# Fitting a minibinder to the helix and loops of a response regulator domain

A leucine near the end of a target helix was the landmark of this site, and the first and third helices of a 66-residue minibinder both reached toward it. The target was a response regulatory domain-containing protein from unclassified Betaproteobacteria.

Target sequence: MATNILVVDDNPDLGLTLKLALELEGYAAEIATTGTEALARQRQNPAHVVITDIFMPDSDGFELIGTVKREFPATRIIVMSGGGQKLKRDYLSSAELMGVDATLQKPFEIGDLLKVLKSF

Starting binder: SENERYRAILKLVAQFLLHYAEKTGDERAYEAVEEVEREIEEDIITKDALRKAISIALRFLAMASQ

The predicted pose of the binder on its target:
Amino acid sequence: MATNILVVDDNPDLGLTLKLALELEGYAAEIATTGTEALARQRQNPAHVVITDIFMPDSDGFELIGTVKREFPATRIIVMSGGGQKLKRDYLSSAELMGVDATLQKPFEIGDLLKVLKSF
Amino acid sequence: SENERYRAILKLVAQFLLHYAEKTGDERAYEAVEEVEREIEEDIITKDALRKAISIALRFLAMASQ
């Protein structure tokens, strides 16, 4: 069956757009808009890949990454970073130190995401 | 039909772009809405048209989600 992906981002329009893009390319995709929702979904139906933003309003993105890596060691993690600015480069470096499987800086082309997915 | 499913996706993408354009005032996003709306009017919606519209939307929406 198709690779099962969980997209985690607090912007529901972006999440749904990514879901549609992934489904067009033959992946199965679900969305969560908070870390709490993401963990609940992951526990009910473990995804092969979690694609998550670091910055979410109700949870620390690093806490989500840590929990998924601990509870679901076979799940691949792709981290997205917001297109701005401020301290986000430090957060991407921290995600890489946590051993996530890939990082993508927003904005990114769908082709860049697909290349990462195909590398797994 | 697959064609009508593709048209529905284009309509949804246009709505997301319009929402972004209205929140930001970004004239390039309004131009992108018009481009996607022209694709909605085609008799046949190709997969490539969908990919293009989705790519355009991701560029704007990813900037907004920082």

Every structure here was predicted, and every verdict on binding was computed from those structures rather than measured.

At the start, the binder covered the helical stretch from target D13 to E25, and its third helix also met target K106, P107, E109 and I110. Each trial made one or more replacements in the working design, meaning the best design up to that point, and was compared with it.

## The helical face and the binder's tail

Once I9V/S65M/Q66F was introduced in the first trial, the predicted interaction weakened. In the binder's first helix, V9 still rested on target L20. In the tail, M65 gave up the hydrogen bond that serine had made to target K106, and F66 only grazed target Q85 and K88. The hydrophobic tail probably found little to bury against in this polar region, although no replacement could be singled out.

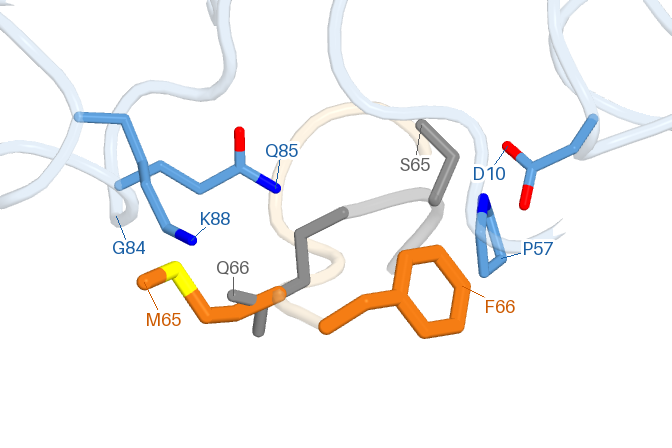
Q66F and S65M near target D10, Q85 and K88, with the old binder laid onto the new pose, old side chains gray, new ones orange and target residues blue. Here and below, any dashes link polar atoms that lie close in one sampled model; the text goes by what most predictions agree on, which may be fewer bonds.

Against the working design, the I54L variant won on predicted affinity by a wide margin. Isoleucine at this third-helix position had touched target A21, whereas leucine reached both L20 and A21. Nearby, binder L58 shifted from target T17 to F108. Leucine branches farther from the backbone and suits a helix better, which probably helped it settle against this nonpolar surface. I54L was carried forward.

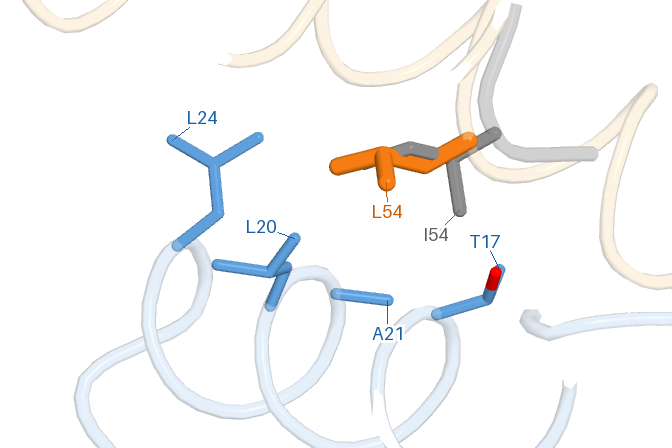
I54L with target T17, L20, A21 and L24.

In the next trial, L50K/R51Y/A62S was predicted to weaken binding greatly. Binder K50 stayed on target L24, and S62 added a hydrogen bond to the backbone of target F108. However, Y51 traded target L24 and the salt bridge with E25 for I110. Target L24 also lost its packing with binder Y6 and its backbone hydrogen bond with K47, suggesting a looser hold on that end of the helix.

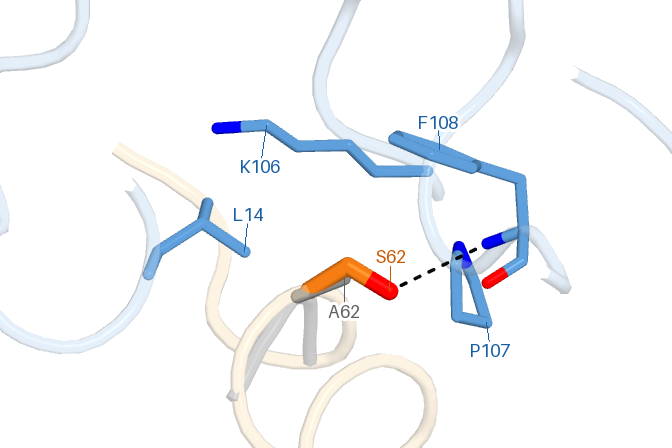
A62S with target L14, K106, P107 and F108.

The R59I variant was modelled to bind about as strongly as the working design. Binder R59, in the third helix, had only brushed target P107 and E109, while isoleucine lay against E109. A nonpolar contact with an acidic side chain apparently offered little, and arginine stayed.

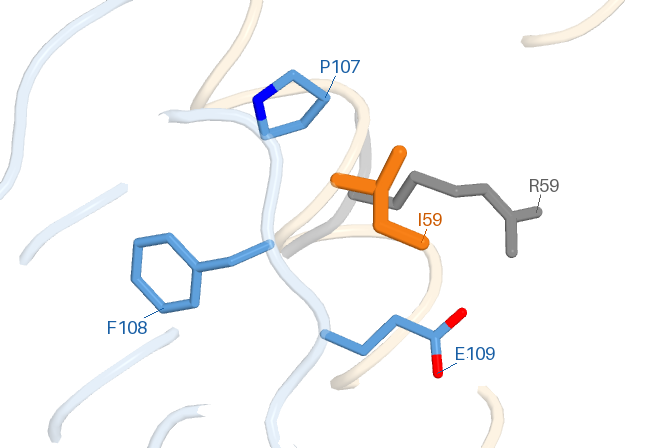
R59I beside target P107, F108 and E109.

With F16W/K47M/Q66R in place, the computed interaction weakened sharply. Binder F16 had sat against target D13 and L16, but the bulkier tryptophan scarcely reached D13. M47 kept its contact with target L24 but lacked the amine for lysine's hydrogen bond. In the tail, R66 gained salt bridges with target D10 and D53 and hydrogen bonds to the backbone of F55 and G83. These additions on a presumably flexible terminus did not rescue the combination.

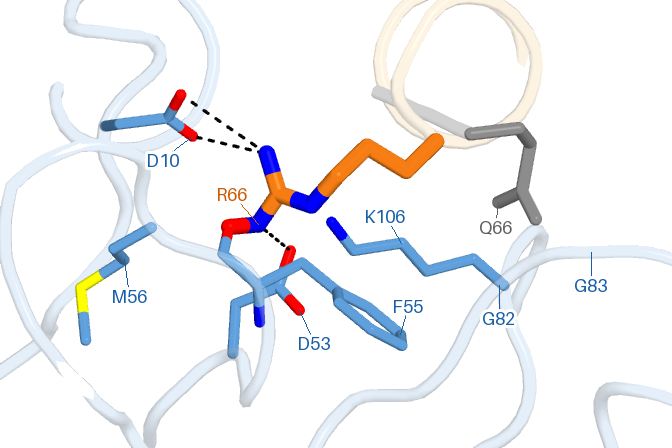
Q66R among target D10, D53, F55 and G83.

## The target's loop and the flanks of its helix

The F16L/L50V/S55Q variant beat the working design on predicted affinity. Binder L16 preserved the contacts with target D13 and L16, and V50 preserved the one with target L24. Binder S55 had hardly reached target I110, but the longer glutamine lay against E109 and I110 and hydrogen-bonded to the backbone of F108 and I110. Binder K47 also gained a salt bridge with target E25.

An amide can both donate and accept hydrogen bonds, which suits exposed backbone. Q55 was therefore a plausible source of the gain, though it was never tested alone. All three replacements entered the working design.

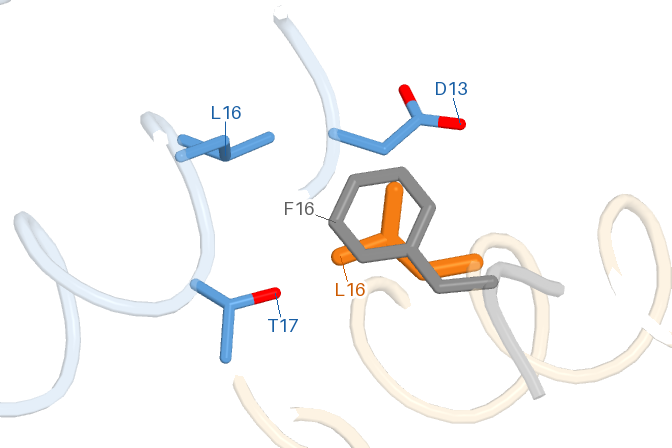
F16L with target D13, L16 and T17.

K47W/Q55V/S65D was predicted to weaken binding severely. The variant could not be placed reliably on the target, so its contacts were unknown. Tryptophan could not reproduce the salt bridge from binder K47 to target E25, nor valine the hydrogen bonds from Q55 to the target backbone, and those losses may have contributed.

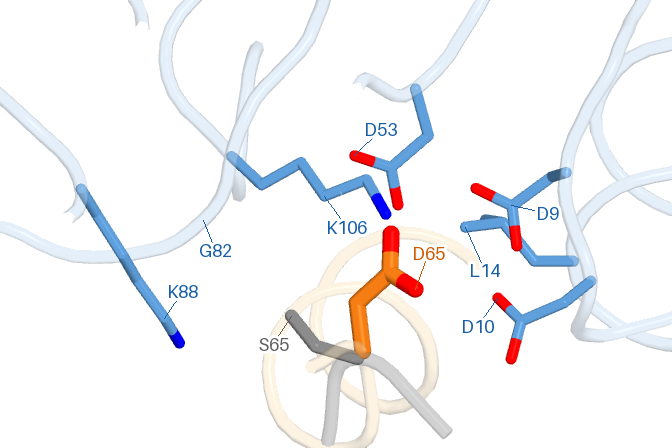
S65D near target D9, D10, D53 and K106, with the variant laid onto the earlier design's pose.

The I9P/L12F/L58I variant was expected to bind far less strongly than the working design. Binder P9 lost contact with target L20, although F12 touched both L20 and L16 of the target. At binder position 58, isoleucine exchanged target F108 for T17. Proline lacks the backbone amide hydrogen that a helix uses, so distortion of the first helix was one likely cause.

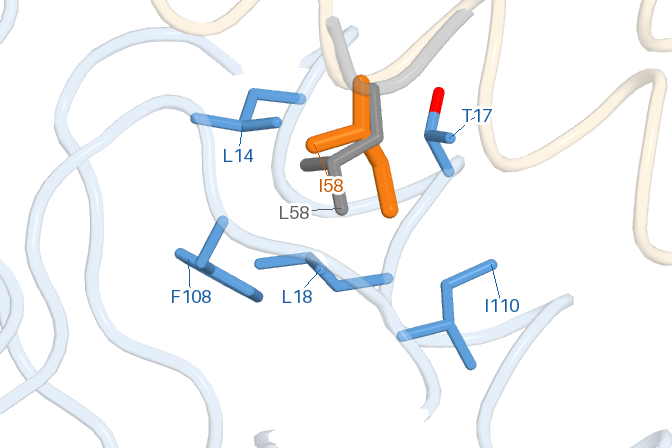
L58I with target L14, T17, L18, F108 and I110.

## Charged residues around the rim

Once S65E was introduced, the predicted interaction persisted essentially unaltered. Binder S65 had been making only glancing contact with target K106. Glutamate formed a salt bridge with that lysine but also approached the acidic target residues D9, D10 and D53. Attraction and repulsion may have cancelled, and serine was retained.

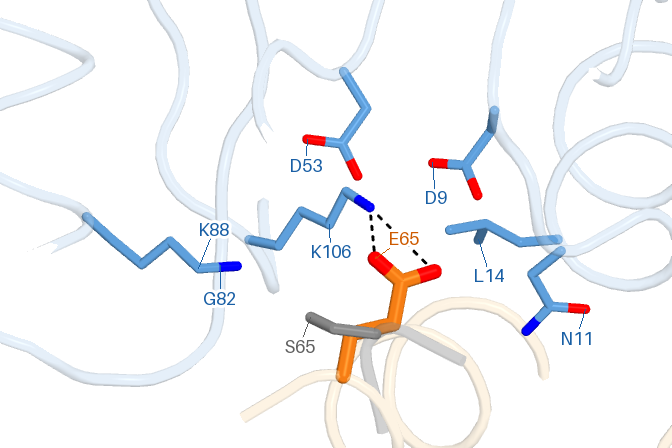
S65E near target D9, D53, K88 and K106.

Against the working design, R5F/L16R/R51E lost on computed affinity. Binder F5 made no lasting target contact. R16 formed a salt bridge with target D13 but left target L16, and binder H19 lost its hydrogen bond to D13. E51 put a negative charge beside target E25, where arginine had supplied a salt bridge. That reversal plausibly contributed, as did perhaps the rearrangement around target D13.

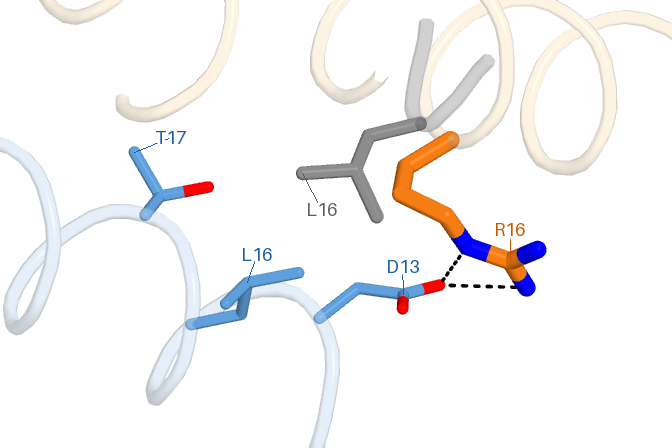
L16R with target D13, L16 and T17.

L58S/R59T/S65E was predicted to leave binding about unchanged. Binder S58 kept target I110 but lost L18 and F108, while T59 exchanged a salt bridge with target E109 for contact with P107. Binder E65 again paired with target K106 near the acidic cluster, and both E65 and the backbone of binder L61 engaged target N11. Either these additions compensated, or L58 mattered less than its contacts suggested. The variant was not adopted.

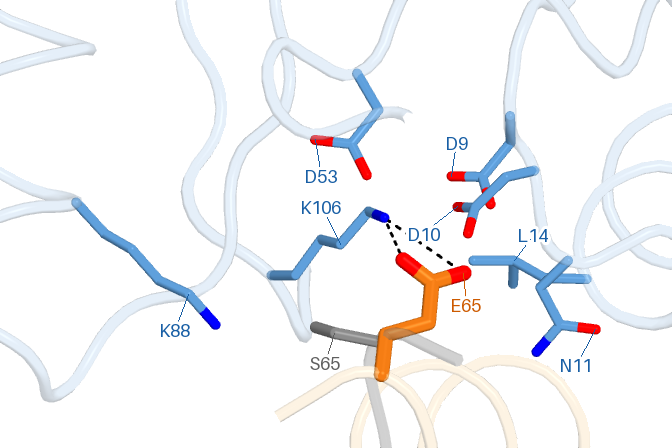
S65E with target D9, D10, N11, D53 and K106.

## Along the binder's third helix

The Q55L/A62V/M63Y variant bound much less strongly than the working design in the prediction. Binder L55 lost glutamine's hydrogen bonds to target F108 and I110, and binder L58 slipped from F108 to T17. V62 added target L14, whereas Y63 only skimmed target P107, on which methionine had rested. Removing Q55 had again accompanied a large loss, though the extra bulk at positions 62 and 63 could have shared the blame.

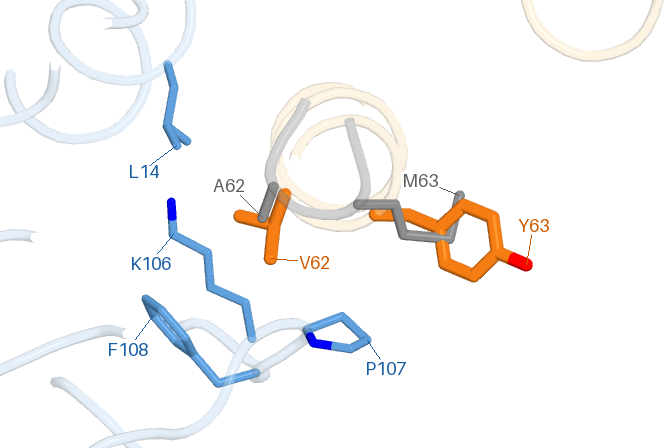
A62V and M63Y with target L14, K106, P107 and F108.

After L54D/R59L/L61I was introduced, the modelled interaction weakened greatly. Binder D54 hydrogen-bonded to the backbone of target A21 and touched I110, but no longer reached L20. L59 lost the salt bridge with target E109, binder A62 left target K106, and I61 kept the same partners as leucine. Since position 59 had already tolerated uncharged residues, the likeliest cost was placing a carboxylate against the nonpolar patch facing position 54.

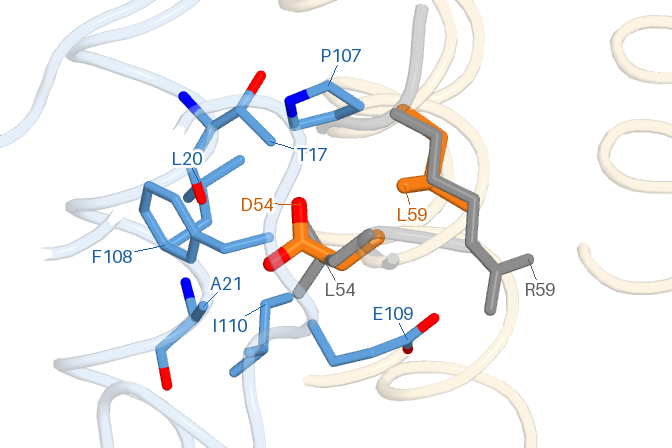
L54D and R59L with target L20, A21, P107, E109 and I110.

The E42R variant roughly tied with the working design on predicted affinity. This binder loop position made no persistent target contact with either charge, which probably explained the indifference. Glutamate stayed.

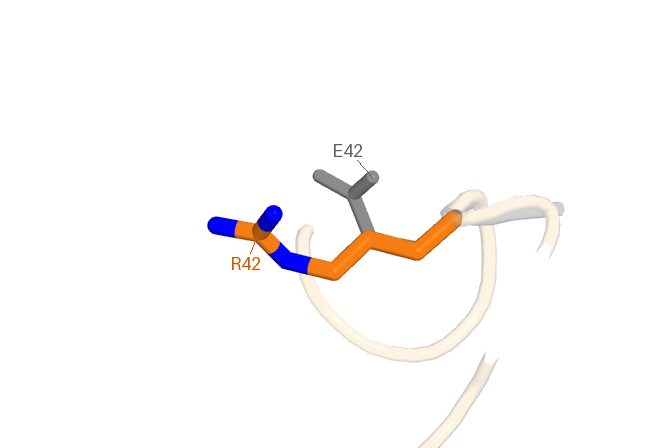
E42R, with no target residue close enough to be drawn.

L54P was predicted to weaken binding drastically. Proline retained target A21 but lost L20. Binder K47 also lost its packing against target L24 and its salt bridge with E25, while binder I9 picked up L24. This single replacement showed how sensitive position 54 was, probably because proline both shortened the side chain's reach and disturbed the third helix.

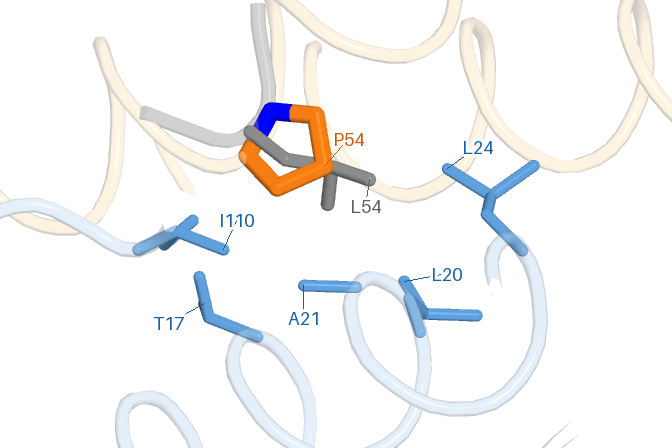
L54P with target T17, L20, A21, L24 and I110.

The R59T variant was computed to bind about as strongly as the working design. Threonine gave up the salt bridge with target E109 and merely grazed P107. That ion pair, presumably exposed to water, seemed to contribute little. The working design kept R59.

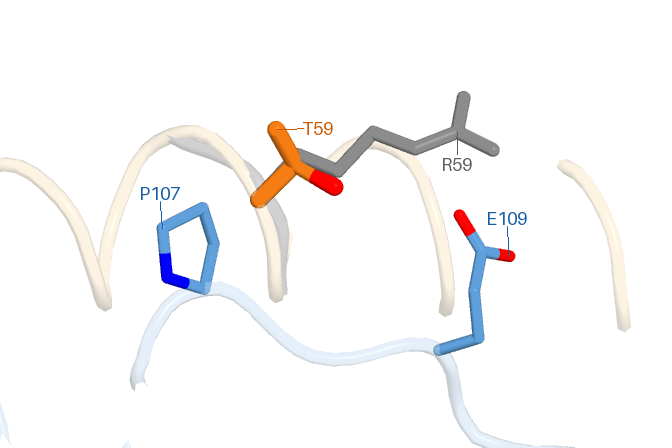
R59T beside target P107 and E109.

## Where the binder's helices met the target's

Once H19V/L58G/L61K was introduced, the predicted interaction became far weaker, and no dependable arrangement of the complex emerged. Previously, binder H19 had hydrogen-bonded to target D13, L58 had covered target L18, F108 and I110, and L61 had lain against target D13 and L14. A lost hydrogen bond, a helix-loosening glycine and a charge beside target L14 were all possible causes.

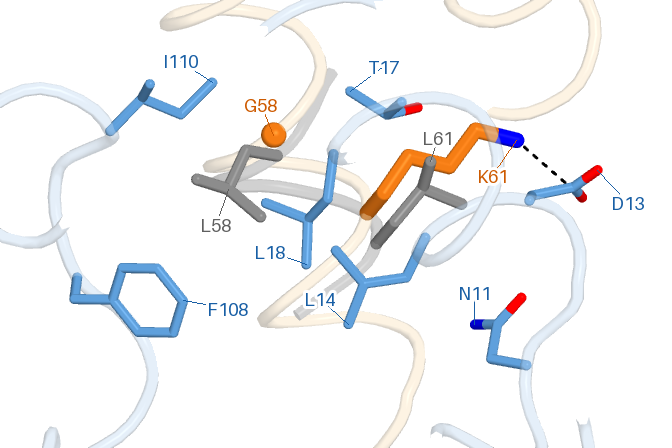
L61K and L58G near target D13, L14, L18, F108 and I110.

The I9V variant came out about level with the working design on predicted affinity and was not kept. Valine, like isoleucine, rested on target L20. This suggested that the tail replacements had caused the loss in the first trial, although the surrounding binder had since changed.

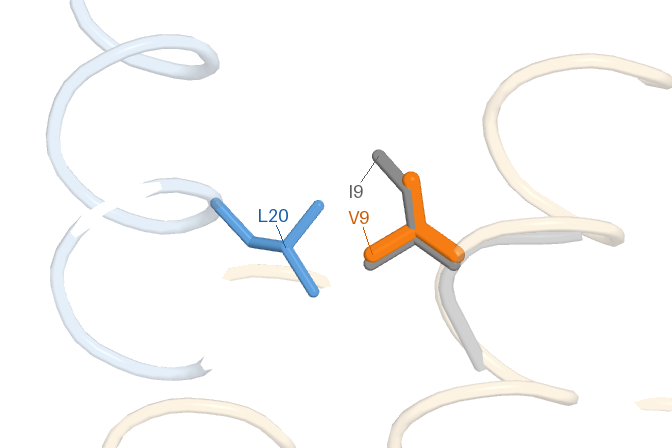
I9V beside target L20.

## The whole interface

The best design carried F16L/L50V/I54L/S55Q. It was predicted to bind far better than the starting binder, and its interface was modelled with confidence.

Final binder: SENERYRAILKLVAQLLLHYAEKTGDERAYEAVEEVEREIEEDIITKDAVRKALQIALRFLAMASQ

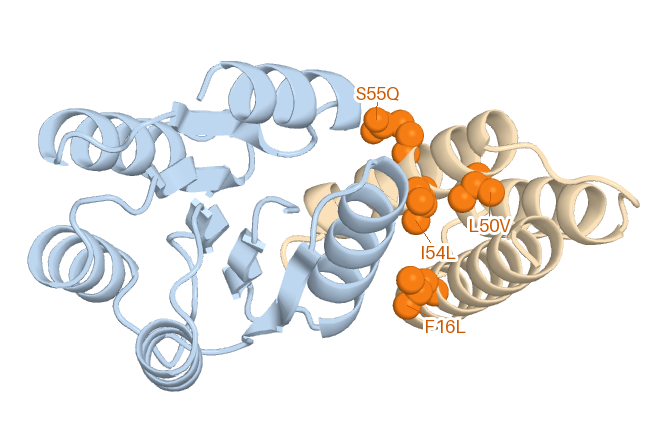
The final complex, with the target pale blue, the binder pale orange and the side chains that differ from the start as orange spheres.

The predictions favored an aliphatic surface against the target helix. The clearest preference was for leucine at binder position 54, spanning target L20 and A21. Binder I9, L12, L16, V50, L58 and L61 surrounded it, although valine was tolerated at 9 and, in one combination, serine at 58.

Around that surface, the favored design placed polar side chains: Q55 against the backbone of target F108 and I110, positively charged K47 and R51 beside target L24 and E25, and H19 at target D13. Support for these came only from combined replacements. Binder position 59 accepted varied side chains, and new salt bridges from the tail brought no evident benefit.

The predictions argued most directly against proline at binder position 54. Combined trials also cautioned against aspartate there, proline in the first helix, tryptophan or arginine at 16, an acid at 51, and nonpolar residues in place of K47 or Q55.